The target is a polymerase beta nucleotidyltransferase domain-containing protein from Bacillus.

Target sequence: MQKHEKELRYIQTRLLNTPFVKVAYIFGSHARKEATSSSDYDIAIETTHISVGEFQWLWFQLMEELDGTGKVDAVHLNTLSNSELKRHILREGKLFAQRI

Starting antibody Fv, with its heavy chain (HC) and light chain (LC) each numbered sequentially: VH: EVHLLESGGNLVQPGGSLRLSCAASGFTISKHRMSWVRQAPGKGLEWVSGVFGGPNGTDYADAVKGRFTITRDNSKNTLYLQMNSLRAEDTAIYYCAKLRNEIGTFYFDSWGQGTLVTVSS VL: DIQMTQSPSSLSASVGDRVTITCQASQDITKFLAWYQQKPGKAPELRIYDSTTLYTGVPSRFSGSGSGTDFTFTISSLQPEDIATYYCQQYEEYPLTFGPGTKVDIK

All structures here are predicted, and every effect on binding is computed from those models rather than measured.

The first candidate is HC I103S. In the starting design, which serves as the baseline, this CDR-H3 isoleucine rests against the target's Thr18, Leu58 and Leu62. The candidate ranks lower, and the model cannot place it on the target with confidence. One possibility is that serine's polar hydroxyl sits poorly beside the greasy leucines.

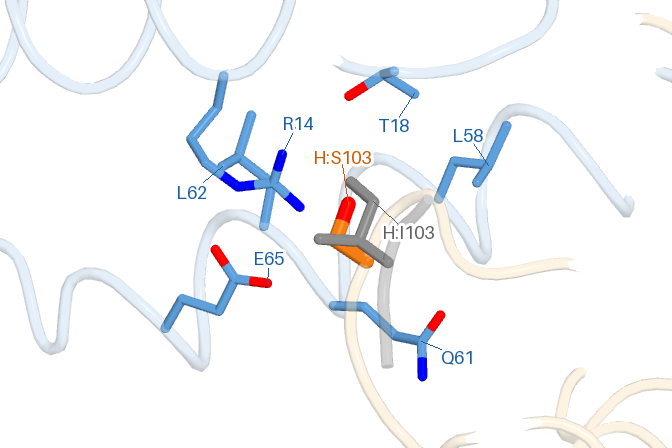
HC I103S, with the old side chain in gray, the new one in orange and target residues, including Thr18, Leu58 and Leu62, in blue. Throughout, dashed lines are the polar contacts of just the one model drawn; the text follows the consensus of the predictions, so the two can differ.

HC F106R changes another CDR-H3 residue, a phenylalanine that lies against the target's Pro19, Phe20, Glu54 and Leu58. It ranks far lower, with no reliable binding geometry. Arginine could in principle pair with Glu54, but the rest of this patch is nonpolar and probably resists having a charge buried in it.

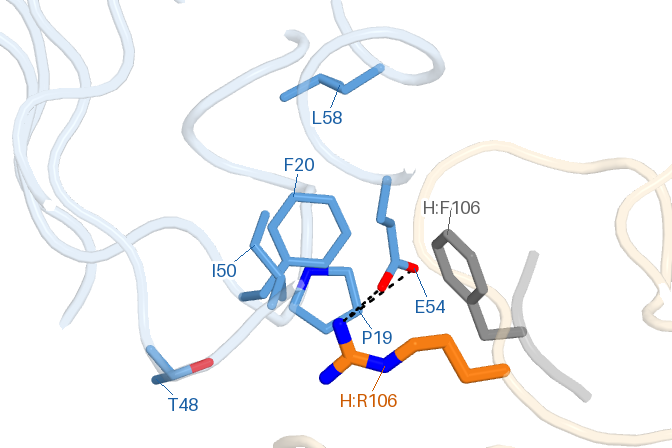
HC F106R near target Pro19, Phe20, Glu54 and Leu58.

Next, HC I103V/LC T30E shortens the isoleucine beside target Thr18, Leu58 and Leu62, and replaces a CDR-L1 threonine that hydrogen-bonds to target Arg99. The pair falls far below the baseline, and its placement is uncertain. Both mutations look reasonable on paper, since valine stays hydrophobic and glutamate complements arginine. Made together, neither can be singled out as the cause.

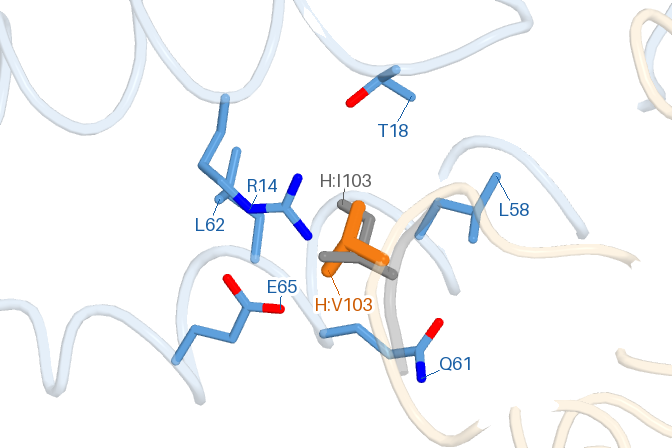
HC I103V near target Thr18, Leu58 and Leu62.

HC G54D/I103A combines a change to a CDR-H2 glycine, which only grazes target Trp57, with another replacement for the isoleucine at the Leu58 and Leu62 patch. This candidate ranks higher, and both mutations enter the baseline.

HC Asp54 still only brushes Trp57. HC Ala103 now contacts target Gln61 and Leu62, and its backbone hydrogen-bonds to target Arg14. Elsewhere, LC Glu93 meets target His49, and HC Asp59 comes close to the similarly charged target Glu54. HC Arg33 loses its salt bridge to Glu54 and its hydrogen bond to Gln61, while LC Glu92 loses a backbone bond to target Phe20. A small nonpolar side chain may let CDR-H3 settle differently, though the credit belongs to the pair.

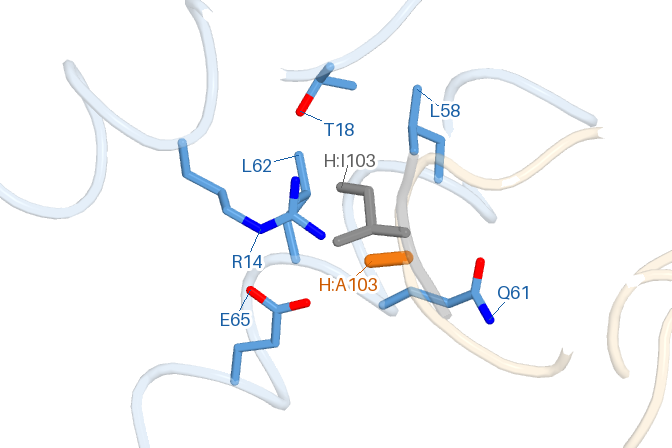
HC I103A near target Arg14, Gln61 and Leu62.

HC F106R is now tried on this baseline, where the phenylalanine's partners are target Pro19 and Phe20. The result ranks far lower and has no dependable docked structure. Both partners are nonpolar rings, which presumably suit an aromatic neighbor better than a charged one.

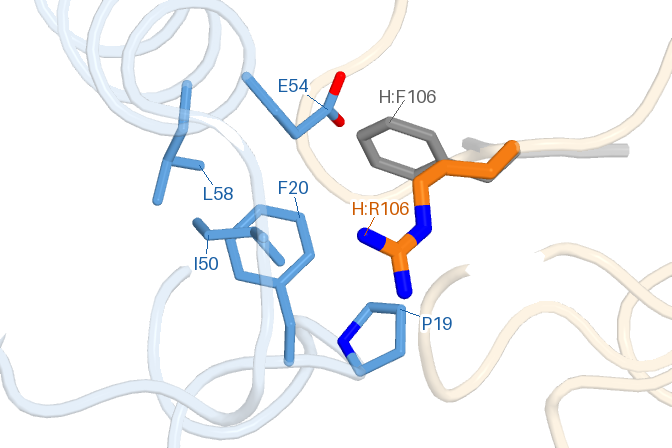
HC F106R with target Pro19, Phe20 and Ile50.

HC D59S removes the CDR-H2 aspartate whose negative charge sits near that of target Glu54. The candidate drops far down the ranking, and the model is unsure where it binds. Relieving a repulsion would normally help, so the contacts do not explain this. The aspartate may have a structural role within the antibody.

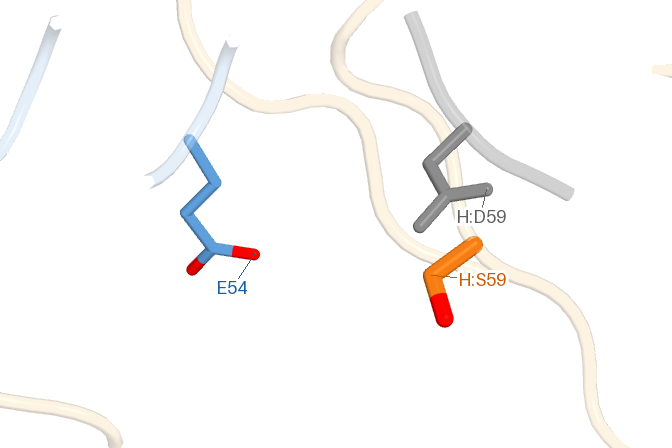
HC D59S beside target Glu54.

LC F32D/Y91R swaps two aromatic residues for charged ones. In CDR-L1, Phe32 touches the target's Asn17, Thr18, Pro19 and Arg99, while in CDR-L3, Tyr91 also leans on Pro19. This candidate ranks far lower, without a trustworthy complex. Prolines stack well against aromatic rings, and stripping both rings from around Pro19 is a plausible cause, though their separate shares are unknown.

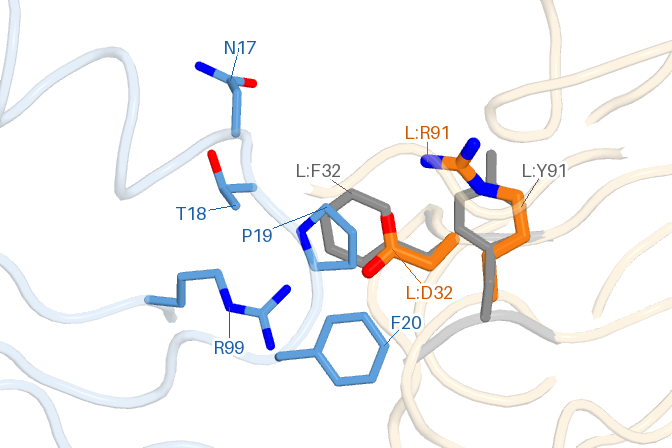
LC F32D/Y91R, overlaid on the baseline's pose, near target Asn17, Thr18, Pro19 and Arg99.

LC F32W changes that same phenylalanine alone, at its spot against target Asn17, Thr18, Pro19 and Arg99. It ranks higher and is carried forward. The tryptophan keeps the contacts with Asn17, Thr18 and Pro19 but gives up Arg99. Since it gains no new partner, the likely benefit is a broader flat face covering this target loop.

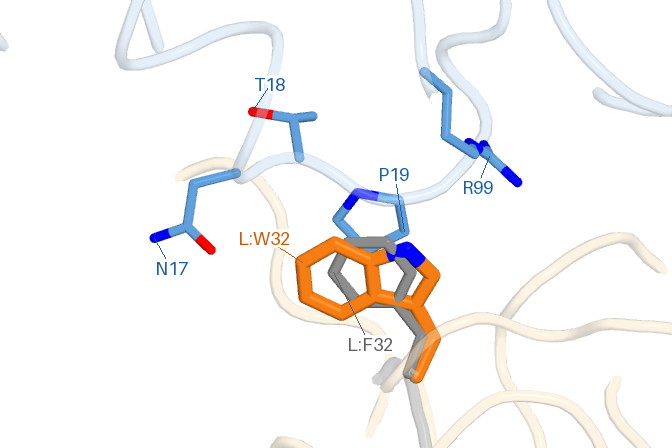
LC F32W with target Asn17, Thr18, Pro19 and Arg99.

LC Y94S alters a well-connected CDR-L3 residue. The tyrosine nestles against target Phe20, Ile50 and Glu54, hydrogen-bonds to Glu54, and makes backbone hydrogen bonds with target His49. The serine version ranks far lower, and no convincing complex emerges. Serine has a hydroxyl too, but it is probably too short to reach Glu54 and has no ring to cover the nonpolar residues.

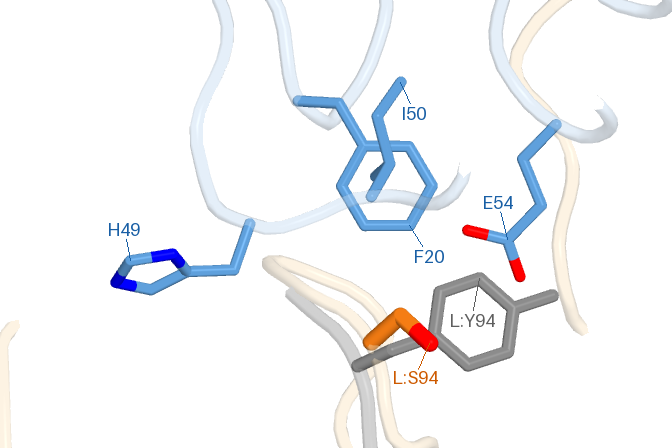
LC Y94S near target Phe20, His49, Ile50 and Glu54.

HC F106R returns, this time with LC Trp32 in place and the phenylalanine still against target Pro19 and Phe20. Once more it ranks far lower and cannot be docked with confidence. The light-chain tryptophan evidently does not make up for what is probably a chemical mismatch at this site.

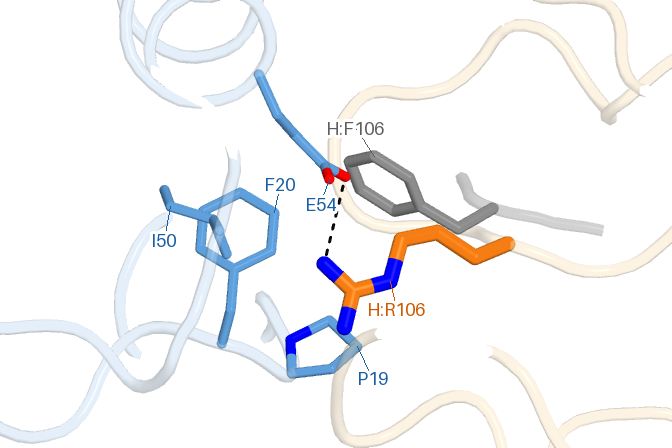
HC F106R beside target Pro19, Phe20, Ile50 and Glu54.

LC E92N/Y94S makes two changes in CDR-L3. Glu92 forms a salt bridge with target Arg99, touches target Thr48 and hydrogen-bonds to it through the backbone. Tyr94 engages target Phe20, His49, Ile50 and Glu54. The candidate lands far below the baseline, with its position unresolved. Neutral asparagine cannot keep a salt bridge, but Y94S alone already causes a large drop, so this says little about Glu92.

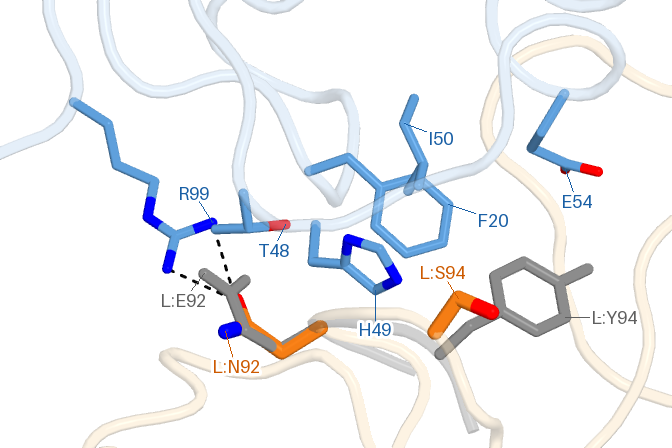
LC E92N/Y94S near target Phe20, Thr48, Glu54 and Arg99.

HC G57S adds a side chain to a CDR-H2 glycine that has no consistent contact with the target. It ranks lower. The serine makes only glancing contact with target Gly53, which hardly accounts for the decline. Glycine allows backbone angles that other residues find costly, and this loop may rely on that freedom.

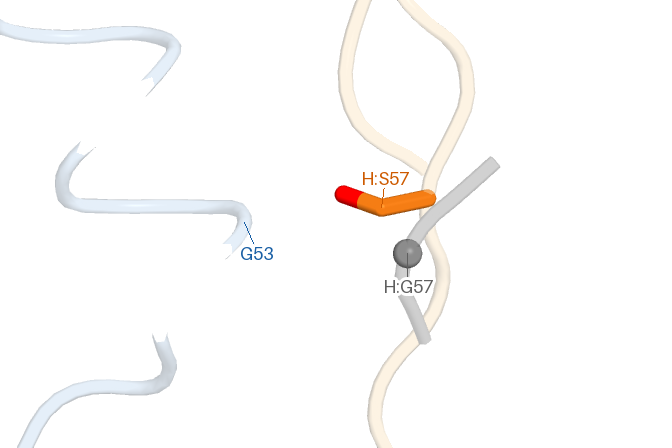
HC G57S near target Gly53.

HC T105A trims a CDR-H3 threonine that likewise makes no lasting contact with the target. This one ranks higher and becomes the baseline. The alanine has no stable target contact either, so any benefit is probably indirect. It may change how the loop presents its neighbor, HC Phe106.

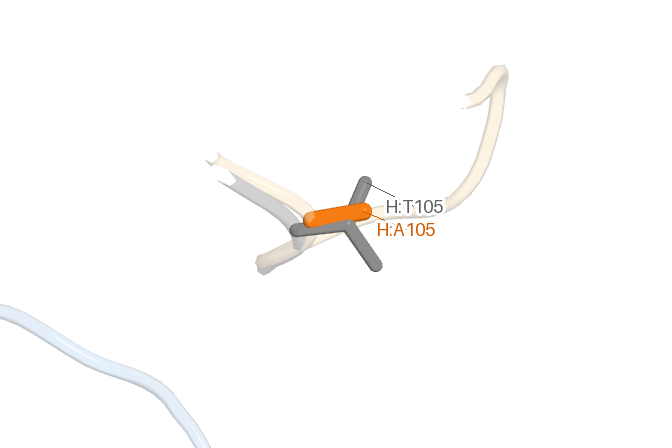
HC T105A, with no target residue close enough to be drawn.

LC W32L puts leucine in place of the tryptophan covering target Asn17, Thr18 and Pro19. The candidate ranks far lower, and the model finds no secure placement for it. Hydrophobicity alone seems insufficient here. Phenylalanine and tryptophan both offer a flat aromatic face, which branched leucine lacks.

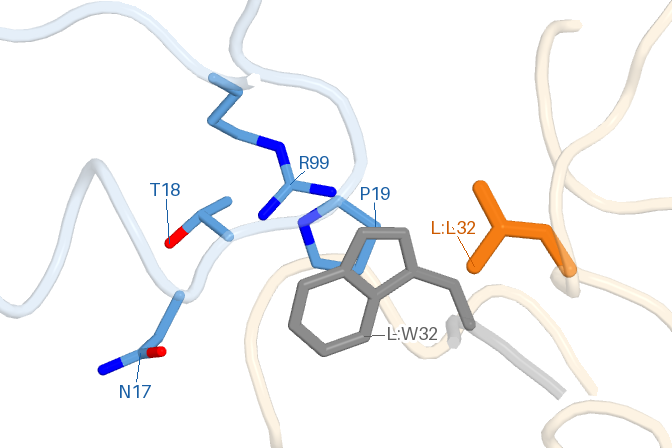
LC W32L with target Asn17, Thr18, Pro19 and Arg99.

HC F52Y adds a hydroxyl to the CDR-H2 phenylalanine that sits against target Gly53 and Glu54. The ranking is essentially unchanged, so the baseline keeps phenylalanine. The tyrosine retains those contacts, reaches target Trp57, and hydrogen-bonds to target Ser51 and the backbone of Glu54. HC Arg33 also regains its bond to target Gln61. The new bonds may only repay the cost of pulling polar groups out of water.

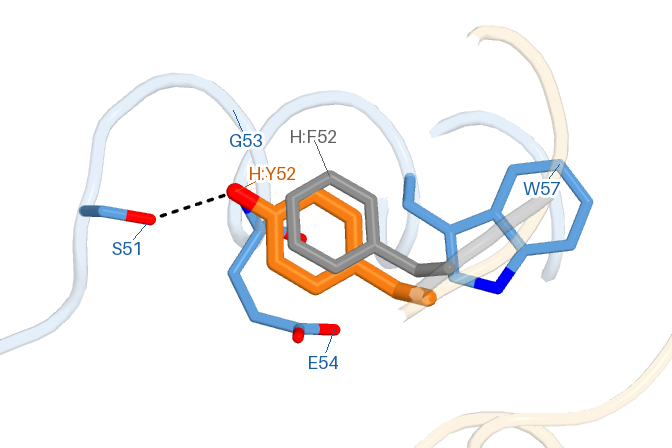
HC F52Y near target Ser51, Gly53, Glu54 and Trp57.

LC Y94F makes the reverse change, taking the hydroxyl off the tyrosine that contacts target Phe20, His49 and Ile50 and hydrogen-bonds to target Glu54. It ranks far lower.

The ring keeps its contacts, and the backbone-to-backbone link with His49 survives, but the bond to Glu54 and a further backbone bond to His49 disappear. HC Asp59 now presses against Glu54, and HC Phe52 loses touch with target Gly53. The hydroxyl seems to matter because it gives Glu54 a polar partner within the interface. Together with the serine result, this suggests the position needs both ring and hydroxyl.

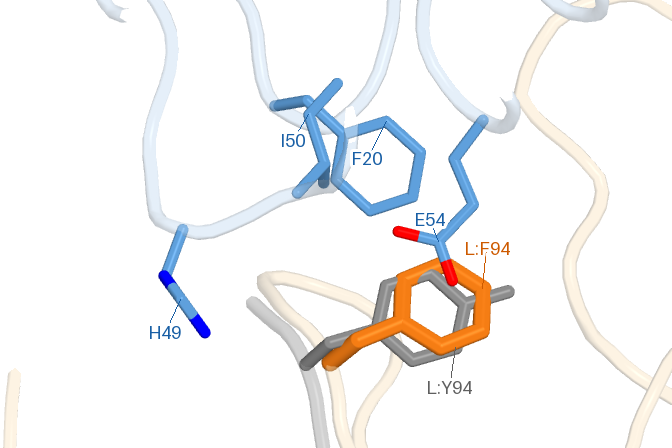
LC Y94F with target Phe20, His49, Ile50 and Glu54.

HC F106Y/LC Y94F effectively moves a hydroxyl from one ring to another. In the current baseline, both residues touch target Phe20, Ile50 and Glu54. HC Phe106 also reaches target Leu58, while LC Tyr94 hydrogen-bonds to Glu54 and His49. The exchange ranks far lower.

HC Tyr106 does form a hydrogen bond to Glu54, but it loses Ile50 and Leu58, and LC Phe94 sheds the same bonds as before. Supplying Glu54 with a partner from the other chain does not appear to make up for Y94F.

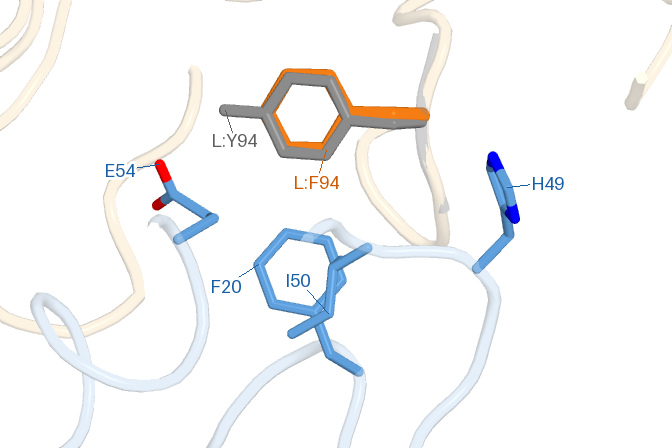
LC Y94F, from the double mutant, near target Phe20, His49, Ile50 and Glu54.

HC G104D/LC W32M changes a CDR-H3 glycine that lightly brushes target Arg14, Pro19 and Leu58, along with the tryptophan over target Asn17, Thr18 and Pro19. The ranking falls steeply, and the predicted complex is unreliable. Methionine lacks an aromatic face, as leucine does, and aspartate may crowd a tight spot or put a charge beside nonpolar residues. Either mutation could be responsible.

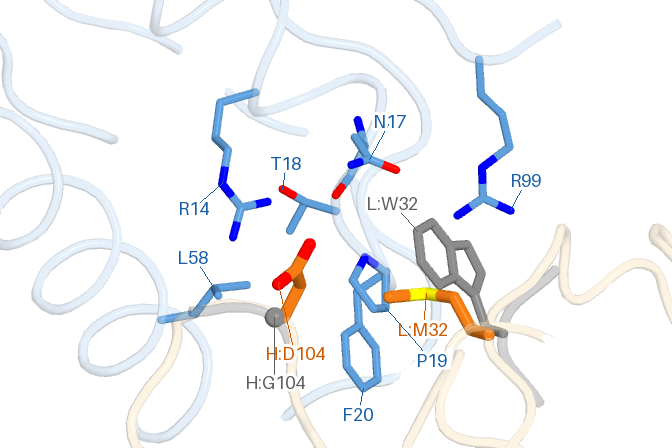
HC G104D/LC W32M, overlaid on the baseline's pose, near target Arg14, Asn17, Thr18, Pro19 and Leu58.

The best design overall carries HC G54D/I103A/T105A and LC F32W. It ranks far higher than the starting antibody, and its interface is predicted with confidence.

Final sequence: VH: EVHLLESGGNLVQPGGSLRLSCAASGFTISKHRMSWVRQAPGKGLEWVSGVFGDPNGTDYADAVKGRFTITRDNSKNTLYLQMNSLRAEDTAIYYCAKLRNEAGAFYFDSWGQGTLVTVSS VL: DIQMTQSPSSLSASVGDRVTITCQASQDITKWLAWYQQKPGKAPELRIYDSTTLYTGVPSRFSGSGSGTDFTFTISSLQPEDIATYYCQQYEEYPLTFGPGTKVDIK

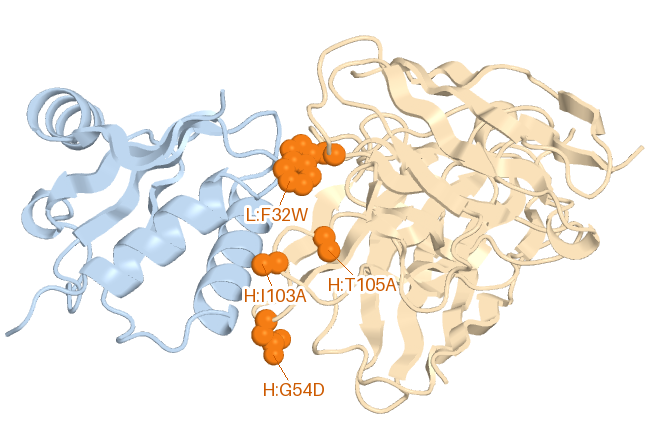
The whole final complex, with the target in pale blue, the binder in pale orange and the side chains that differ from the start as orange spheres.

For this target, the predictions favor aromatic side chains around Pro19 and Phe20. The target loop from Asn17 to Pro19 is best covered by tryptophan at LC 32, with LC Tyr91 alongside. The patch formed by target Phe20, Ile50, Glu54 and Leu58 suits phenylalanine at HC 106. LC 94 calls for tyrosine, whose ring covers nonpolar surface while its hydroxyl reaches Glu54.

Small residues are favored along the neighboring stretch of CDR-H3: alanine at HC 105, and alanine at HC 103, facing target Gln61 and Leu62, when accompanied by HC Asp54. The final model also has polar links from LC Glu92 to target Arg99, LC Lys31 to target Asn17 and HC Asn101 to target Gln61, though none is tested alone.

The predictions argue against arginine at HC 106, a nonaromatic residue at LC 32, and losing either the ring or the hydroxyl at LC 94. They also disfavor serine at HC 57, 59 and 103. Extra hydrogen bonds, as with tyrosine at HC 52, do not by themselves bring stronger predicted binding.